Scientist: The target is the damage-inducible protein DinB from Alphaproteobacteria: MSIAVGERILVKGIAMLTLPYRTLMHYKRWATNGLNAVIAENLDRLAADERVLVLRLLDHIQAVDEIFSHNLEARPHGYQAPRSAEIPSFDTLAGKARSTADWYADYADALRPEKVDEVIAFSFANGEPARMTRGEMLLHVAMHAAGHRGQVALLLQKNGIQPYPDRITDFLAAEDAGAQRQVNAEVTP

The starting minibinder is: RNERKREALREAAEKHGADVDKLAILFWTFADFEEVDDEKQIEAFGEDLRLVFGDEIAEALVEAIRQ

The two are predicted to dock like this:
Amino acid sequence: MSIAVGERILVKGIAMLTLPYRTLMHYKRWATNGLNAVIAENLDRLAADERVLVLRLLDHIQAVDEIFSHNLEARPHGYQAPRSAEIPSFDTLAGKARSTADWYADYADALRPEKVDEVIAFSFANGEPARMTRGEMLLHVAMHAAGHRGQVALLLQKNGIQPYPDRITDFLAAEDAGAQRQVNAEVTP
Amino acid sequence: RNERKREALREAAEKHGADVDKLAILFWTFADFEEVDDEKQIEAFGEDLRLVFGDEIAEALVEAIRQ
């Protein structure tokens, strides 16, 4: 049963192949929820036109995230454009963003390394055909959302609201602080 | 084709004193990877423009797209 030793080594190497995608989706969830918490506390401080801009940016992020999550599972979605027809409420957008971010984190945690390079054929919201690997689709949703979160952060900053620190290095620092706190708790009698 | 529309919108926004950064956000979130070609799309975009810029500026911006 020498195969068992080789299988353990192979399993370790396989787990490292998906680590960047797991980290990226957990980062995306952290940044999404952090930004939405800042918005929830400060939405009334924005002028009405700027609230519209914030909501449209959040809606666009959410629509793309849902289009891609459904295509990753080969499920139909109802989007005909990468946005909602009517501007959703912030509470609706924040709730959907939390659920969708949880889905992406769970998806990345369960993603088998051999599936990372699997090509998915799908259509964009406008009907144009696309072919992307699962890994490319995860990269896209993370980078797309990060760009638009930057636009939201700028709108907040222009209104004197401190944006959420949403760099991946901020995420990794928060993860390290949490891990150290857990080690300290386990040592304390 | 969207490049021509973007330039026409920028010129109209500058003429009417509309904030071009706000306009870019609306155009990007509306037409990201898509053309604003038919009257239904133009009317839908106009609804967002009215919410941000008010009726007068939005009408001028919509007219710039139609040309």

Where do they meet?

Colleague: The binder's second and third helices cover a helical target surface, where hydrophobic V52, L53, L57 and L155 lie among D49, E50, R56 and H60. The binder also reaches target loops around R83 and N126. All structures and outcomes here are computed rather than measured.

Scientist: The starting design is our baseline. In binder helix 3, L51 touches target V52, while the binder's own V52 touches target D49, V52 and L53. Does L51R with V52Y weaken or strengthen binding?

Colleague: It weakens predicted binding greatly, and the mutant cannot be placed reliably on the target. The larger side chains may not fit, but neither can be blamed individually.

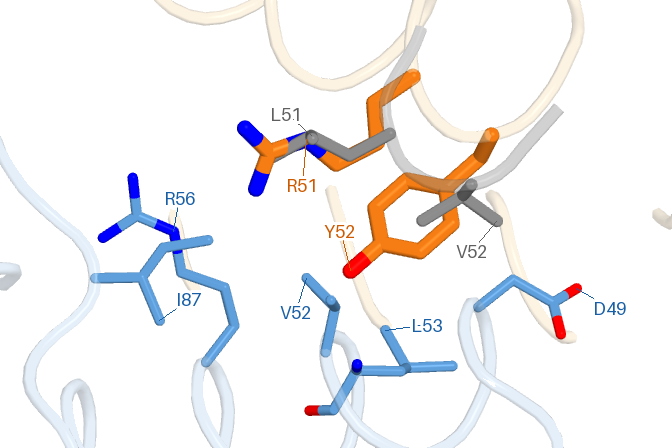
Binder changes L51R and V52Y, old side chains gray and new ones orange, with target D49, V52, L53, R56 and I87 in blue. Dashes in these pictures mark polar contacts in a single prediction; the text follows the consensus of the predictions, so the two can differ.

Scientist: I25, in binder helix 2, rests against target L53, L57 and L155. Does the I25S mutant bind more poorly than the baseline?

Colleague: Yes, it is predicted to. Serine only grazes target L53 and L57, and is probably too small and polar for this leucine patch.

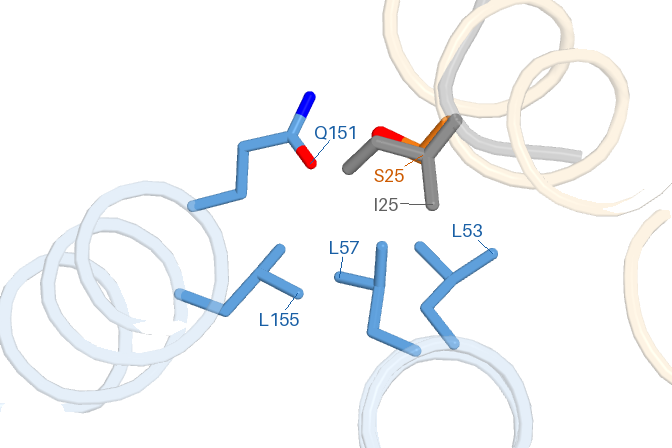
I25S with target L53, L57, Q151 and L155.

Scientist: Binder loop residue F33 just brushes target N126. Is F33R likely to hurt the interaction?

Colleague: No, it is predicted to help, so it joins the baseline. Arginine lies against target F124, makes a backbone hydrogen bond with N126 and forms a salt bridge with E128. Its long stem and positive tip seem suited to an aromatic ring near an acid.

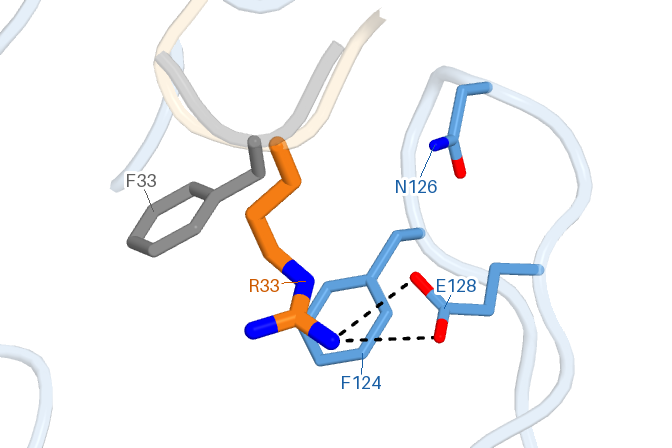
F33R with target F124, N126 and E128.

Scientist: Back at binder I25, among the target leucines, which binds more strongly, I25A or the baseline?

Colleague: The baseline, by prediction. Alanine makes only faint contact with target L57 and Q151, though binder L26 and T29 gain contact with target R56. Being nonpolar is apparently insufficient without isoleucine's reach.

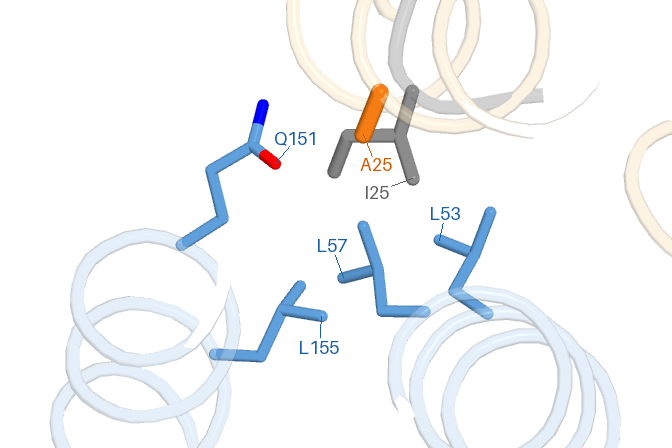
I25A with target L53, L57, Q151 and L155.

Scientist: Take I25L, R33E, E34D and L51N together. On the target, these binder positions currently meet, respectively, the leucine patch; F124, N126 and E128; A81, P82 and N126; and V52. Weaker or stronger?

Colleague: Much weaker in the prediction. Binder L25 shifts to target Q151 and L155, and N51 still meets target V52, but binder E33 and D34 hardly engage. Binder W28 loses target H148, although D32 gains hydrogen bonds to target H60 and H144. Reversing the charge facing target E128 is a plausible cause, but it isn't isolated.

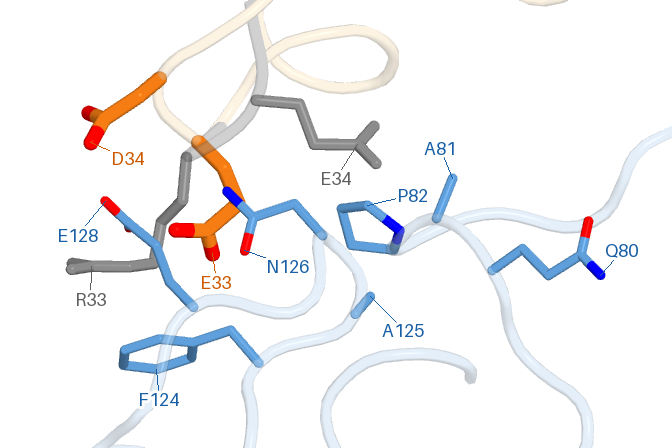
R33E and E34D with target residues including A81, P82, F124, N126 and E128.

Scientist: In binder helix 2, K22 pairs with target D49 and touches L53, while binder F30 leans on target R83. Is K22E with F30H poorer than the baseline?

Colleague: Yes, predicted binding falls. The histidine adds a hydrogen bond to target R83, but the glutamate sits near target D49 and E50, and binder I25 and V52 lose target L53. Repulsion between acids probably outweighs any gain.

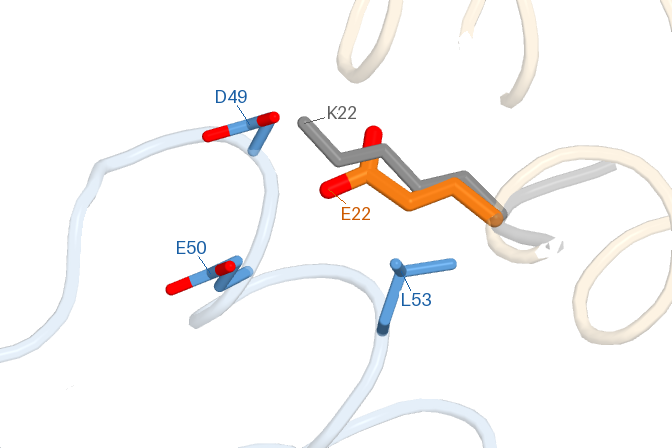
K22E with target D49, E50 and L53.

Scientist: Would I25F hurt, putting a ring where the binder's isoleucine meets target L53, L57 and L155?

Colleague: Yes, the predicted loss is large. Phenylalanine reaches target Q151 and L154 but leaves L57. Binder W28, D32 and R33 also lose interactions with target H148, H60 and N126, respectively, suggesting that the ring displaces the helix and following loop.

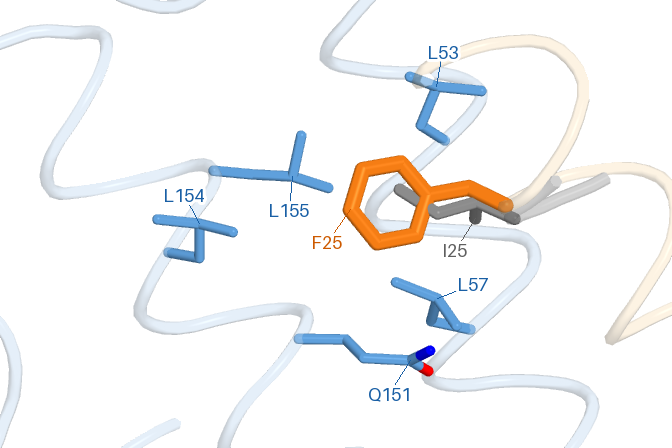
I25F with target L53, L57, Q151, L154 and L155.

Scientist: D48, in binder helix 3, forms a salt bridge with target R56. How does D48N rank against the baseline?

Colleague: The baseline is predicted to bind more strongly. Asparagine hydrogen-bonds to the same arginine and is similar in size to aspartate, so the negative charge seems to be what matters.

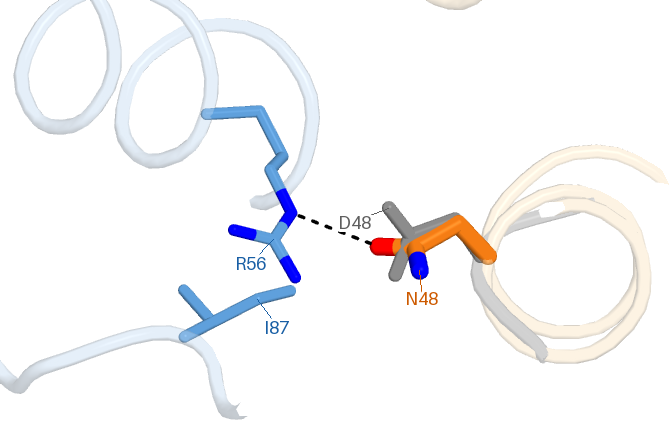
D48N with target R56 and I87.

Scientist: In helix 2, binder T29 contacts target L57 and H60, and binder F30 contacts target R83. Does T29I with F30Y weaken or strengthen binding?

Colleague: It strengthens predicted binding, and both changes enter the baseline. Isoleucine keeps threonine's partners and adds target R56 and R83, tyrosine stays against R83, and binder D32 gains a hydrogen bond to target H60. The extra hydrocarbon may suit the arginines' nonpolar stems, though either change could be responsible.

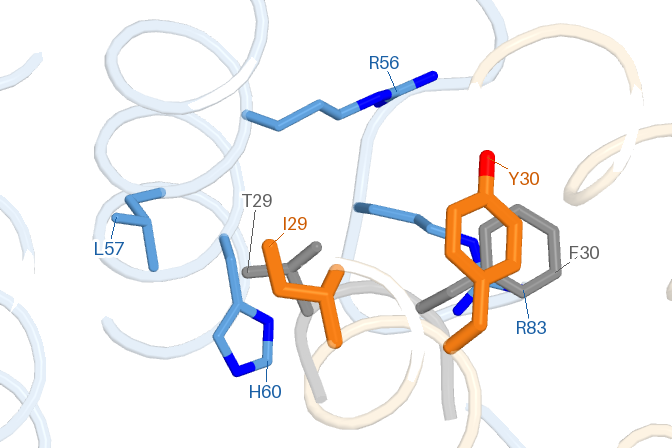
T29I and F30Y with target R56, L57, H60 and R83.

Scientist: Alongside those contacts, binder K22 now pairs with target D49 and E50, and binder L51 still meets target V52. Does combining K22M, I29M, Y30W and L51I give poorer binding?

Colleague: Yes, far poorer, as modelled. Binder M22 stays beside the acids without salt bridges, M29 loses target R83, and binder V52 loses target V52 and L53. Binder W30 and I51 keep their predecessors' partners. The missing charge pairing probably contributes.

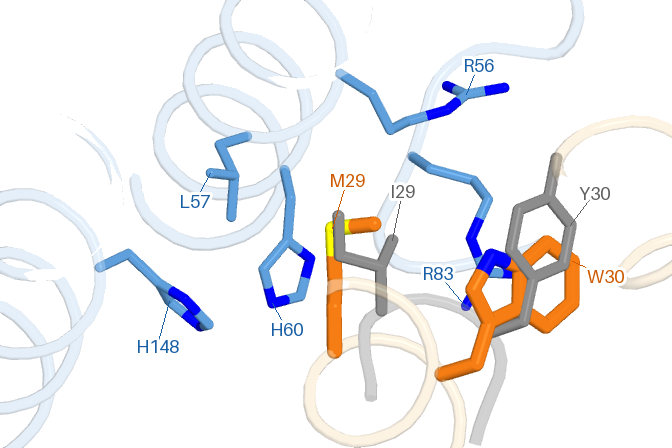
I29M and Y30W with target R56, L57, H60, R83 and H148.

Scientist: Are K22R, I29L, Y30W and R33M together likely to hurt? The old residues meet, respectively, the target's acidic pair, its R56 and H60 region, R83, and the F124 to E128 stretch.

Colleague: Yes, they are predicted to hurt badly. Binder R22 preserves the salt bridges, but L29 loses target R83 and W30 scarcely reaches it. Binder M33 keeps the backbone bond and meets target P82, while giving up F124 and E128. Several losses may be adding up.

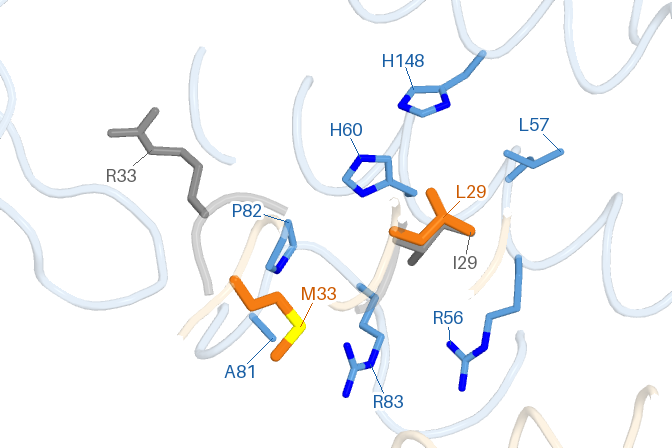
I29L and R33M with target residues including R56, L57, H60, P82 and R83.

Scientist: Binder I25 now sits against target L57 and L155. Which binds more strongly, I25Q or the baseline?

Colleague: The baseline has the better predicted binding. Glutamine hydrogen-bonds to target Q151 but loses the leucines, and that bond apparently cannot replace the hydrophobic contact.

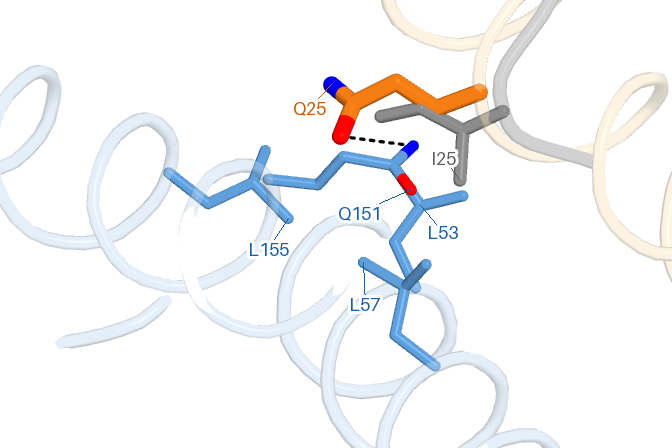
I25Q with target L53, L57, Q151 and L155.

Scientist: Consider R1S at the binder's tip, R6L in helix 1, and Q41I and E47K in helix 3. None of the old residues contacts the target consistently. Weaker or stronger?

Colleague: Stronger, by prediction, and all four are carried forward. Binder K47 forms a salt bridge with target E86, and I41 skims target R83, while binder S1 and L6 make no lasting contact. The new charge pair is the likeliest explanation, but the other changes could contribute.

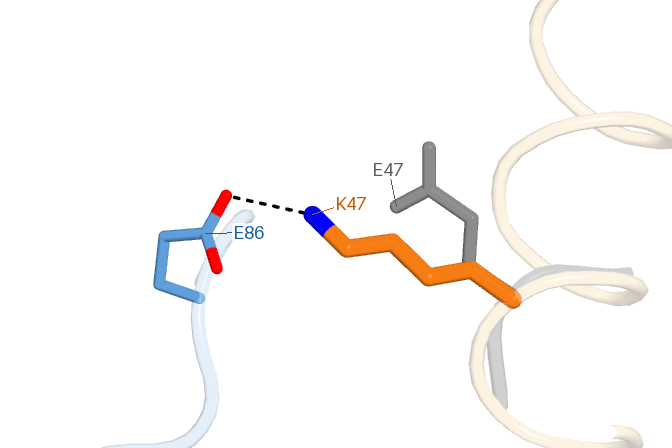
E47K with target E86.

Scientist: In binder helix 3, F45 has no regular target partner and L51 touches target V52. Does F45L with L51K bind more poorly?

Colleague: No, predicted binding is comparable, and the baseline stays unchanged. Binder L45 remains unengaged, and K51 still touches target V52, perhaps because lysine's carbon chain can stand in for leucine.

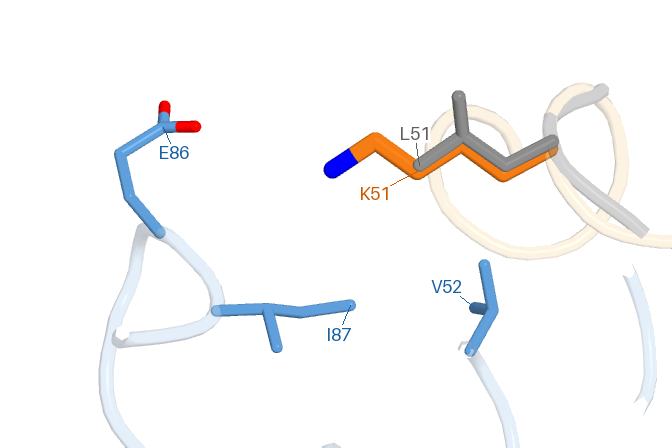
L51K with target V52, E86 and I87.

Scientist: Binder Y30 now hydrogen-bonds to target R56 as well as touching R83, and binder R33 holds target F124, N126 and E128. Would reverting both, with Y30F and R33F, hurt?

Colleague: Yes, binding is expected to suffer. Binder F30 keeps target R83 but lacks the hydroxyl for R56. Binder F33 keeps the backbone bond and finds target H140, but loses F124 and E128. Both lost polar interactions may matter.

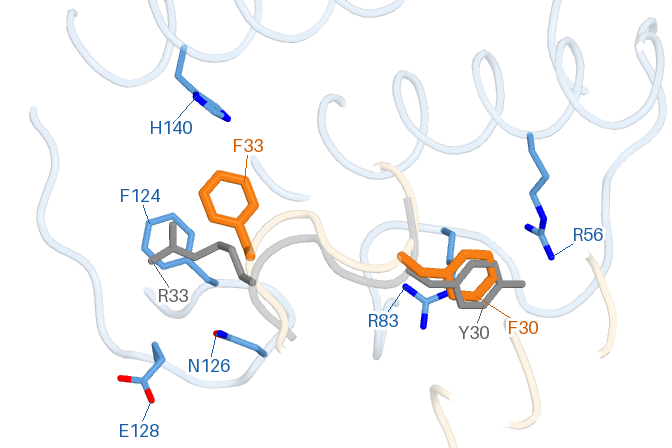
Y30F and R33F with target R56, R83, F124, N126, E128 and H140.

Scientist: Rank I29Y, R33N, K47Q and L51Y together against the baseline. The old residues contact, respectively, target R56, L57 and H60; F124, N126 and E128; E86; and V52.

Colleague: The baseline is predicted to be far stronger. The mutant has no dependable modelled arrangement, so there are no new contacts to explain the result. Crowding by the tyrosines and removal of the salt bridges are both possible causes.

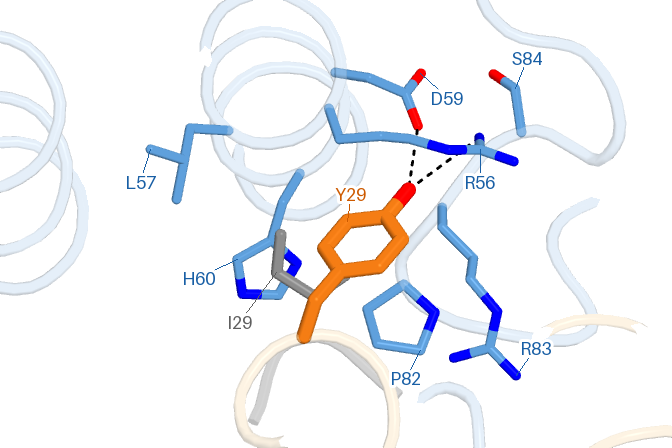
I29Y with target residues including R56, L57, H60 and R83.

Scientist: Which design is best overall?

Colleague: The one carrying R1S, R6L, T29I, F30Y, F33R, Q41I and E47K. Its interface is modelled with confidence, and its predicted binding is far better than the starting design's.

Its sequence is: SNERKLEALREAAEKHGADVDKLAILFWIYADREEVDDEKIIEAFGKDLRLVFGDEIAEALVEAIRQ

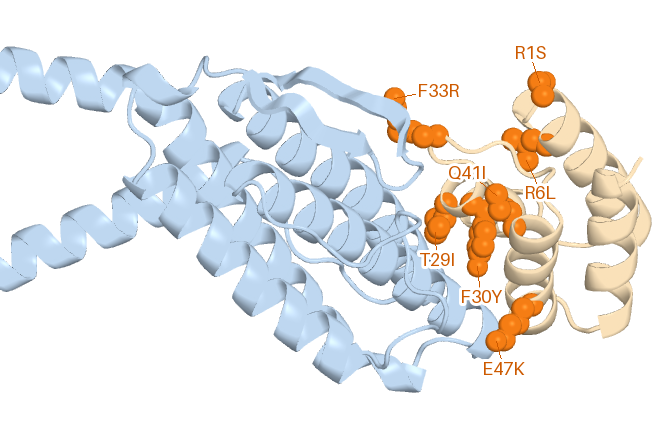
The final complex, with the target pale blue, the binder pale orange and side chains that differ from the start as orange spheres.

Scientist: So what does this target want from a binder?

Colleague: The predictions favor a closely fitted hydrophobic center. The clearest case is binder I25 against target L57 and L155, where serine, alanine, glutamine and especially phenylalanine all fare worse. Binder I29 and Y30 are favored as a pair, covering target R56, L57, H60 and R83. Binder L26 and V52 cover target L53, and binder D32 hydrogen-bonds to target H60, though none of these is tested alone. Binder position 51 appears to accept leucine or lysine.

Around that center, they favor complementary charges: binder R33 for target E128 and binder D48 for target R56, each supported by a single change, and binder K22 for target D49 and E50 and binder K47 for target E86, supported only by combined changes. They argue against facing the target's acids with more acids, giving up those salt bridges, or altering the fit at binder position 25. Bulkier rings at binder positions 29, 30, 51 and 52 also look risky, although they appear only alongside other changes.